The target is a cAMP phosphodiesterase from Synechococcus: MRKYFFSVALLANSLLFGSAPVLAQSAAGGTKPATANDINTYMTISIVTFCEARGQGISFDKSIPVALAGQASAVFQKHGGVVPGSSQPLTEEQFFKTSPFMLVGGAMKVCKDQVPADQQKKFEKAAAELKARSKK

The starting binder is a nanobody: EVQLVESGGGLVQTGDSLRLSCAASGSTTSGILSAWFRQAPGKQRELVARVNIFGKTEYADFAKVRFTISRDTAKQTVYLQMSSLRPEDTAVYYCAVSSVYKDYWGQGTQVTVSS

In silico complex, binder last:
Amino acid sequence: MRKYFFSVALLANSLLFGSAPVLAQSAAGGTKPATANDINTYMTISIVTFCEARGQGISFDKSIPVALAGQASAVFQKHGGVVPGSSQPLTEEQFFKTSPFMLVGGAMKVCKDQVPADQQKKFEKAAAELKARSKK
Amino acid sequence: EVQLVESGGGLVQTGDSLRLSCAASGSTTSGILSAWFRQAPGKQRELVARVNIFGKTEYADFAKVRFTISRDTAKQTVYLQMSSLRPEDTAVYYCAVSSVYKDYWGQGTQVTVSS
């Protein structure tokens, strides 16, 4: 029996965009940093959208990205990813990794019955751990 | 930053009514939940009533019949209508507003109900 291994030459693809020229990469007059009030408004809209999507029978997993899509458009196209409390602009990856926690937290206050029981427990555990670490 | 100012407290007699008001000032901030809490001397702060941005209300058992929470979003004001007041309703009443990221509290207004 011949063992034949296909060796696919995958380059370790560390595409480092991080060396973008430091000169003039600030918003070239097209975007403005988001304020805390902007971000609060966008997340409030996302929470309302999530609650309505759930009420229309859209699954939890689909309702999250649907609710965040408009906020993502504003954060990146209007504000260049620049949000309060961050020294660097957010990437889309960072936004979609972190925003669901805040969205579910808001949904727990506004439409808790639309959050599946396992997701409620997951949120409560994560929130308790975060609170314990940031007590000071 | 949002600042909350309660008003409408005072000394009243058993059976009286009071309306508490909570005005928000400062930067406009989208609140997702508004509430009234109270704290009697030597007791823990307790929820009285809350209302969300859909207008859904929830009440503590002691408040369900006698108290009504409402809001006027145009004035950024939250109300607590209290009826049939009893001595056990004597407490400092606090307004609270939650945004997605932060909870805001008023300084409180004293309600004292005499026999």

The site is helical. Target Ile39, Met43, Ile47, Val48, Cys51, Met102 and Val110 offer nonpolar surface, while target Asn37, Asn40, Lys109 and Asp113 offer polar or charged partners. All three binder loops, CDR1 to CDR3, reach the site. Numbering runs sequentially along each chain.

Every structure and binding verdict here is a computed prediction, with nothing measured. Each variant changes the binder and is compared with the parent, the best design so far.

Q: In CDR2, Asn52 hydrogen-bonds to the backbone of target Val110, and Phe54 rests on target Val48, Cys51 and Val110. What is the predicted effect of Asn52→Lys/Phe54→Tyr on binding?

A: Negative. The variant cannot be placed reliably. A lost hydrogen bond or a hydroxyl on nonpolar surface could be responsible.

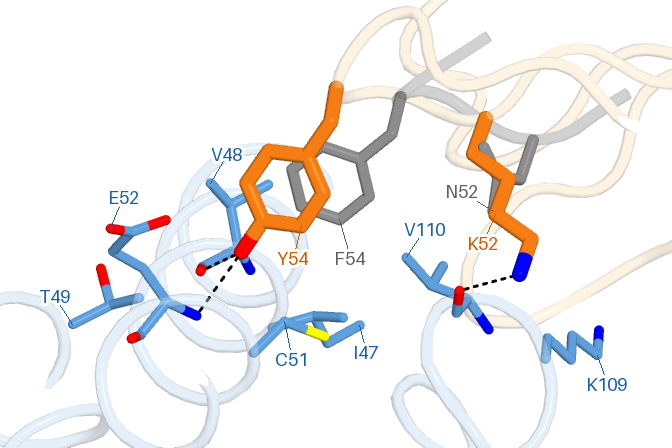
Asn52→Lys/Phe54→Tyr near target Val48, Cys51 and Val110, with old side chains gray, new ones orange and target residues blue. The close-ups each come from a single predicted structure, whose polar contacts are dashed; only those that persist from model to model count as bonds in the text.

Q: Tyr101 in CDR3 lies against target Ile39, Asn40, Met43 and Met102. Suppose Tyr101→Phe were present. Would the model make this a poorer binder?

A: No, about as good as before, and the parent stays. The ring keeps all those contacts except target Met43, so the hydroxyl seems dispensable.

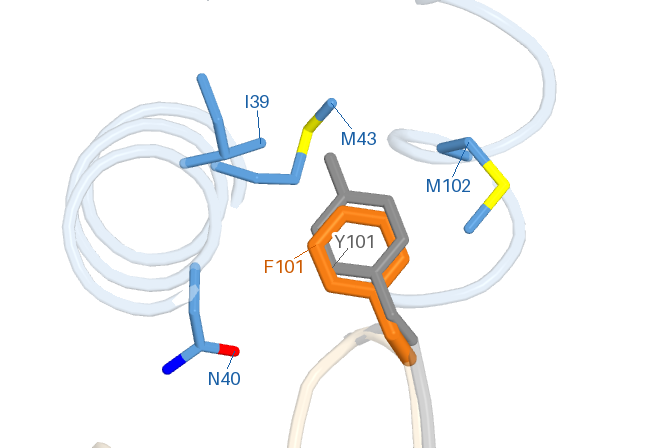
Tyr101→Phe beside target Ile39, Asn40, Met43 and Met102.

Q: Is the target expected to be bound less tightly after Tyr101→Arg, which replaces that same ring?

A: Yes, far less tightly. No dependable pose emerges, probably because a charged group suits this largely nonpolar patch poorly.

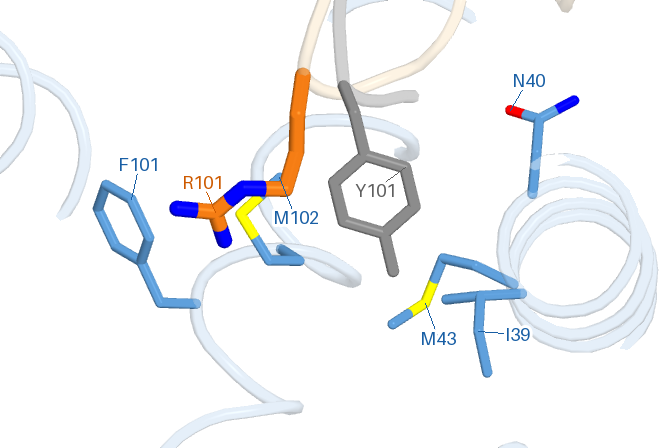
Tyr101→Arg laid onto the parent's pose, near target Ile39, Met43 and Met102.

Q: Ser30 in CDR1 makes a backbone hydrogen bond with target Asn40. By your best estimate, does Ser30→Gly/Tyr101→Phe strengthen, weaken or preserve binding?

A: Weakens, by this estimate, and the pose is uncertain. Since Phe101 alone is neutral, suspicion falls on glycine, which may loosen the loop.

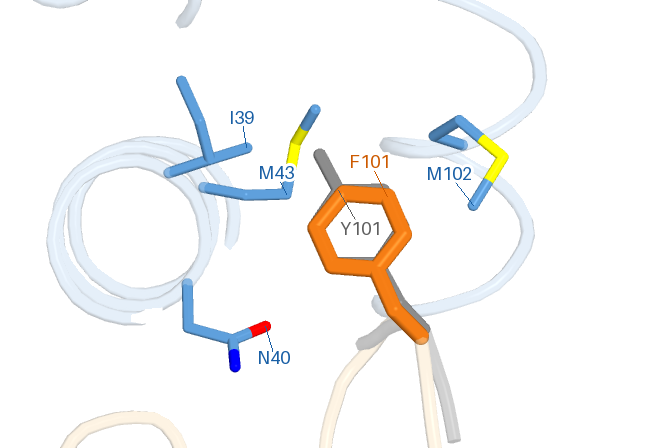
The Tyr101→Phe change of this pair, with target Ile39, Asn40, Met43 and Met102.

Q: Leu33 in CDR1 grazes target Lys109. Val100 in CDR3 touches target Met43 and Ile47 and makes a backbone hydrogen bond with target Asn40. What is the computed effect of Leu33→Gln/Val100→Asn on binding?

A: Negative. The model settles on no clear placement. A polar amide may fit badly where valine meets nonpolar side chains, though neither change is tested alone.

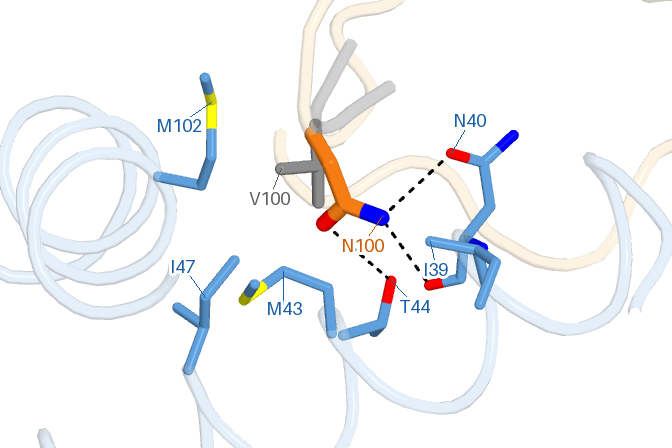
Val100→Asn among target Asn40, Met43 and Ile47.

Q: Suppose Ser30→Val/Leu33→Phe were present, at the CDR1 positions facing target Asn40 and Lys109. Would you predict a poorer binder?

A: No, one modelled as about equal, so the parent stays. Val30 keeps the backbone bond and reaches target Thr44. Phe33 leans on target Lys109, which loses its salt bridge with binder Asp103. Gains and loss may cancel.

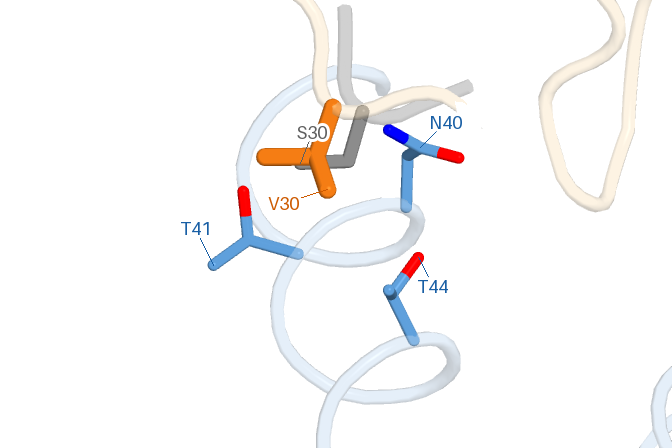
Ser30→Val beside target Asn40, Thr41 and Thr44.

Q: Ile32 in CDR1 nestles against target Thr44, Lys109 and Val110, and binder Asn52 bonds to that valine's backbone. Will predicted binding be looser after Ile32→Trp/Asn52→Ala?

A: Yes, much looser, with no trustworthy pose. Tryptophan may be too bulky here, and alanine cannot make the side-chain hydrogen bond.

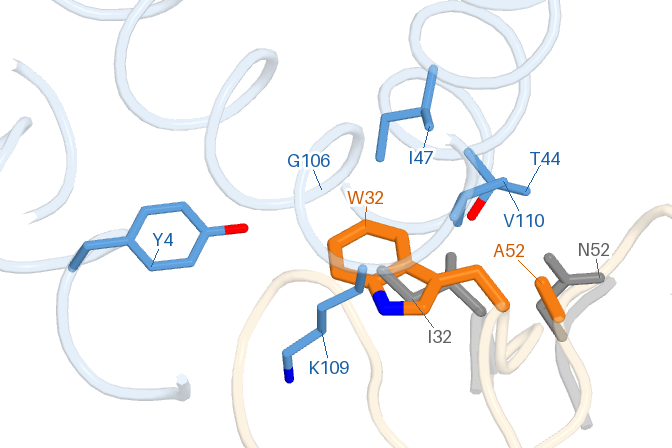
Ile32→Trp/Asn52→Ala near target Thr44, Gly106, Lys109 and Val110.

Q: Asp103 in CDR3 forms a salt bridge with target Lys109. Would you estimate that Asp103→Met strengthens, weakens or preserves binding?

A: Weakens, by this estimate. The new contacts are uncertain, but removing the negative charge beside the lysine is a likely cause.

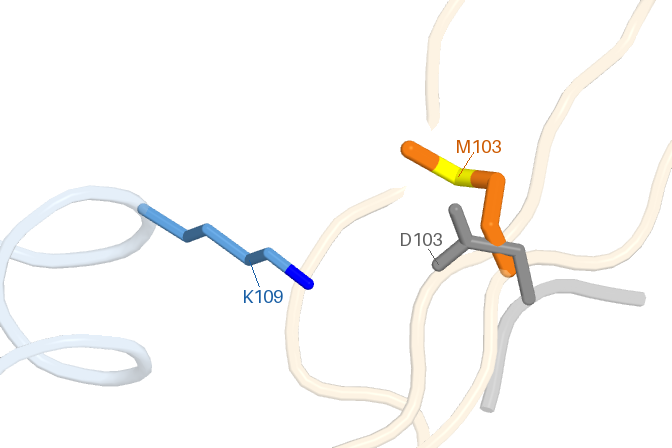
Asp103→Met beside target Lys109.

Q: Ser98 in CDR3 touches target Lys109, while binder Tyr101 covers the patch around target Met102. What is the modelled effect of Ser98→Tyr/Tyr101→Pro on binding?

A: Neutral, and the parent stays. The pose shifts: Tyr98 meets target Lys109 and Val110, while Pro101 only brushes target Asn40. Binder Lys56 gains a salt bridge with target Asp113, and binder Ser30 loses its backbone bond. The new contacts may offset the missing ring.

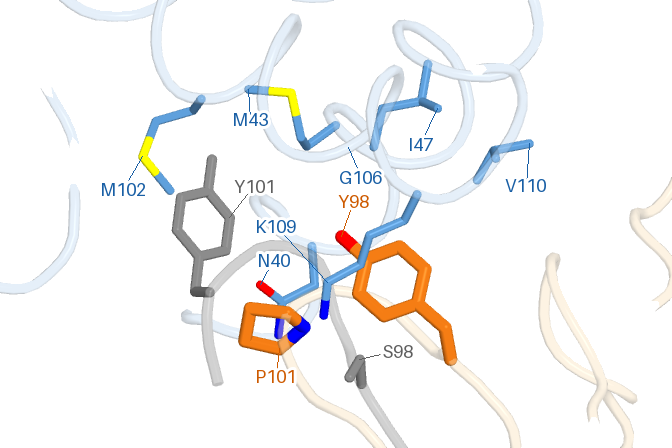
Ser98→Tyr/Tyr101→Pro with target Asn40, Met102, Lys109 and Val110.

Q: Suppose those same two residues underwent Ser98→Val/Tyr101→Glu. Would a poorer binder be expected?

A: Yes, a poorer one in the model, with no convincing placement. As with arginine, charge at position 101 may be unwelcome, although Val98 could contribute.

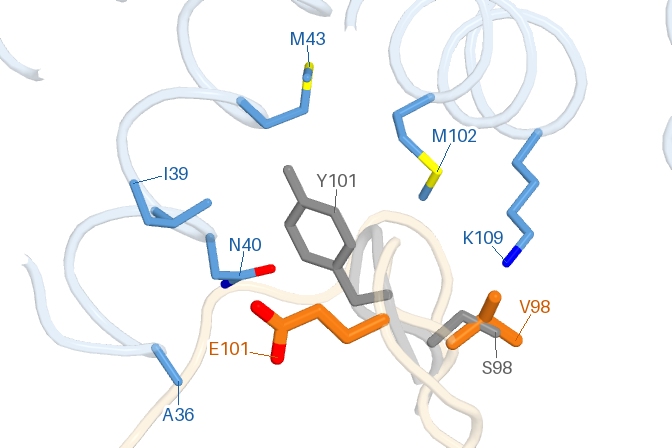
Ser98→Val/Tyr101→Glu laid onto the parent's pose, near target Ile39, Met43, Met102 and Lys109.

Q: Ser99 in CDR3 makes only glancing contact with target Asn40 and Lys109. Will the modelled grip be looser after Ser99→Asn/Tyr101→Phe?

A: No, tighter, and this variant becomes the parent. Asn99 and binder Val100 now press against target Asn40, and Phe101 extends to target Ala36. Since Phe101 alone is neutral, Asn99 probably makes the difference, by itself or together with the ring.

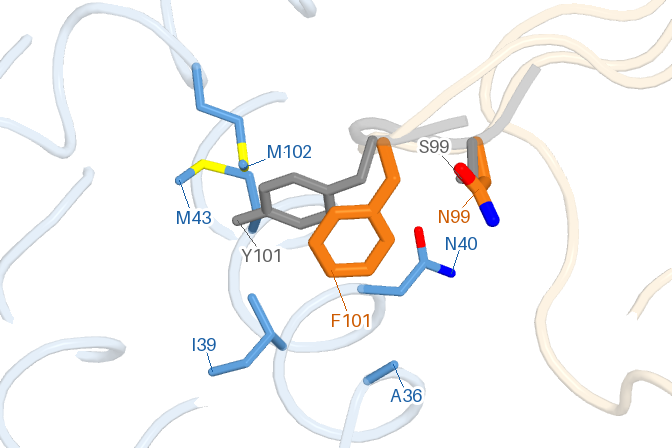
Ser99→Asn/Tyr101→Phe with target Ala36, Ile39, Asn40 and Met102.

Q: Thr29 in CDR1 skims target Asn37 and Asn40. What is your best estimate: does Thr29→Ser strengthen, weaken or preserve binding?

A: Strengthens, by this estimate, and the change is carried forward. Ser29 has no lasting contact, but its neighbor Thr28 now lies against target Ala36 and Asn37, making a backbone hydrogen bond with the latter. Binder Asn99 stops packing against target Asn40. Removing a methyl group may let CDR1 settle closer, so a change can act through its neighbors.

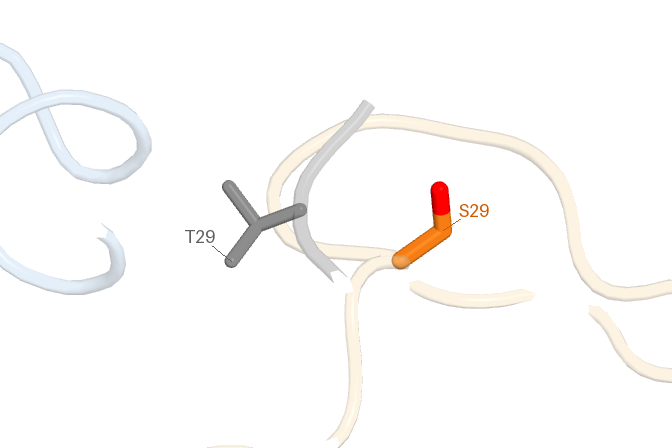
Thr29→Ser, with the old binder laid onto the new pose and no target residue near enough to draw.

Q: Binder Asn52 still bonds to the backbone of target Val110, and binder Phe54 covers target Val48, Cys51 and Val110. What is the predicted effect of Asn52→Thr/Phe54→Leu on binding?

A: Positive, giving a new parent. Thr52 sits against target Val110, and Leu54 keeps all three of the ring's partners. Binder Arg50 gains a hydrogen bond to the backbone of target Lys109, while binder Ile53 leaves target Val48. Compact side chains may fit better here, but the credit belongs to the pair.

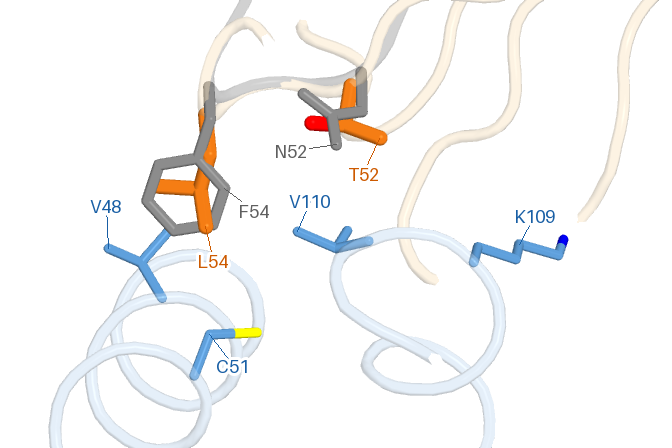
Asn52→Thr/Phe54→Leu with target Val48, Cys51, Lys109 and Val110.

Q: Binder Thr28 now touches target Ala36, Asn37 and Asn40, and binder Leu33 rests on target Lys109. Suppose Thr28→Val/Leu33→Asn were present. Would the prediction be a poorer binder?

A: Yes, a far poorer one. Val28 holds no stable contact, and Asn33 hardly reaches the lysine. Valine is about threonine's size, which hints that the hydroxyl matters, though lost leucine packing may also count.

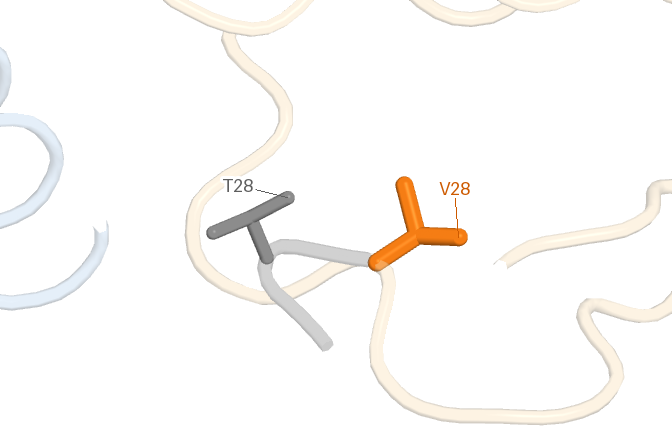
Thr28→Val, with the old binder laid onto the new pose and no target residue within drawing range.

Q: Binder Ser30 keeps its backbone bond with target Asn40, and binder Leu54 covers target Val48, Cys51 and Val110. Is the target predicted to be held less tightly after Ser30→Gly/Leu54→Phe?

A: Yes, far less tightly. Phe54 keeps the same partners, but Gly30 loses the bond, and binder Thr28 lets go of target Ala36 and Asn37. Glycine again seems to unsettle CDR1, although a cost from Phe54 cannot be excluded.

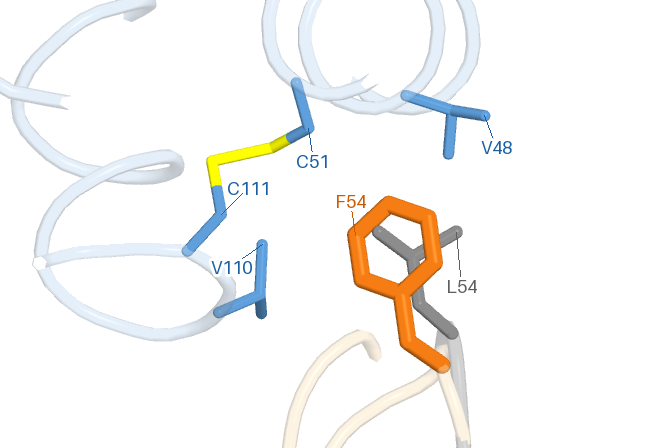
Leu54→Phe beside target Val48, Cys51, Val110 and Cys111.

Q: Binder Thr28 holds target Asn37 through a backbone bond, and binder Ser98 now hydrogen-bonds to target Lys109. Do you expect Thr28→Leu/Ser98→Asp to strengthen, weaken or preserve binding?

A: Weakens it greatly, by this estimate. Asp98 forms a salt bridge with the lysine, but Leu28 finds no steady partner and binder Leu33 loses its packing. The new charge pair apparently cannot repay the losses in CDR1.

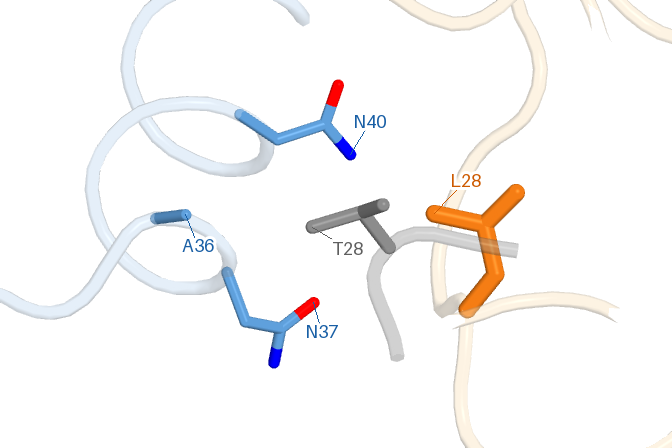
Thr28→Leu near target Ala36, Asn37 and Asn40.

Q: Ser27 in CDR1 lightly touches target Asn37, and binder Leu33 lies along target Lys109. What is the computed effect of Ser27→Lys/Leu33→Met on binding?

A: Negative. Met33 keeps the lysine contact, but Lys27 engages nothing consistently, and binder Thr28 loses its backbone bond and its packing against target Ala36 and Asn40. Disturbance of that stretch is the likely cost.

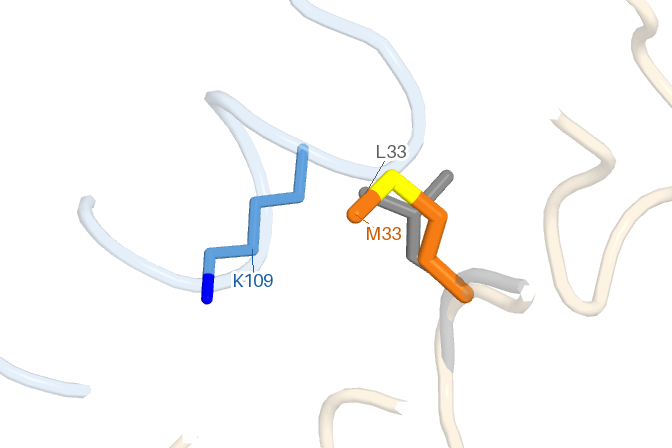
Leu33→Met beside target Lys109.

The best design carries Thr29→Ser/Asn52→Thr/Phe54→Leu/Ser99→Asn/Tyr101→Phe. Its interface is modelled with confidence, and it is predicted to bind far better than the start: EVQLVESGGGLVQTGDSLRLSCAASGSTSSGILSAWFRQAPGKQRELVARVTILGKTEYADFAKVRFTISRDTAKQTVYLQMSSLRPEDTAVYYCAVSNVFKDYWGQGTQVTVSS

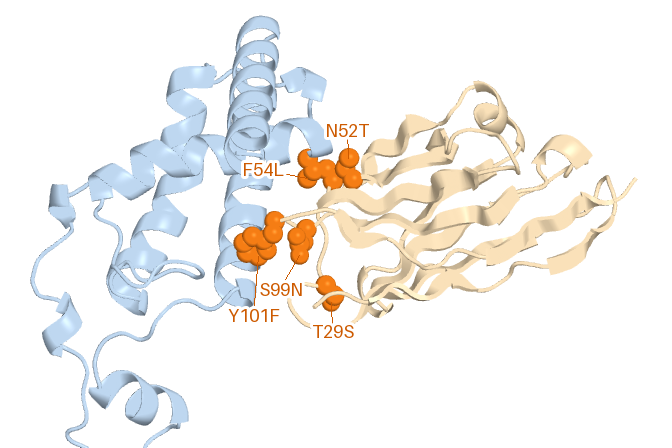
The final complex, with the target pale blue, the binder pale orange and side chains that differ from the start as orange spheres.

The predictions favor a binder that holds target Asn37 and Asn40 through backbone hydrogen bonds involving binder Thr28, Ser30 and Val100. A small serine at binder position 29 and asparagine at 99 appear to help, though neither ends up a main contact.

On the nonpolar surface, they favor moderately sized hydrophobic side chains, binder Ile32, Leu54 and Val100, with compact Thr52 against target Val110 and an uncharged ring at binder position 101 over target Ile39 and Met102. Target Lys109 is surrounded by binder Leu33, Arg50, Ser98 and the negatively charged Asp103, while binder Lys56 pairs with target Asp113.

In the binder, the predictions argue most directly against arginine at 101, methionine in place of Asp103 and glycine at 30. On the less certain evidence of paired changes, they also discourage glutamate at 101, great bulk at 32, a polar residue at 100, lysine at 27 or 52, and nonpolar replacements for Thr28.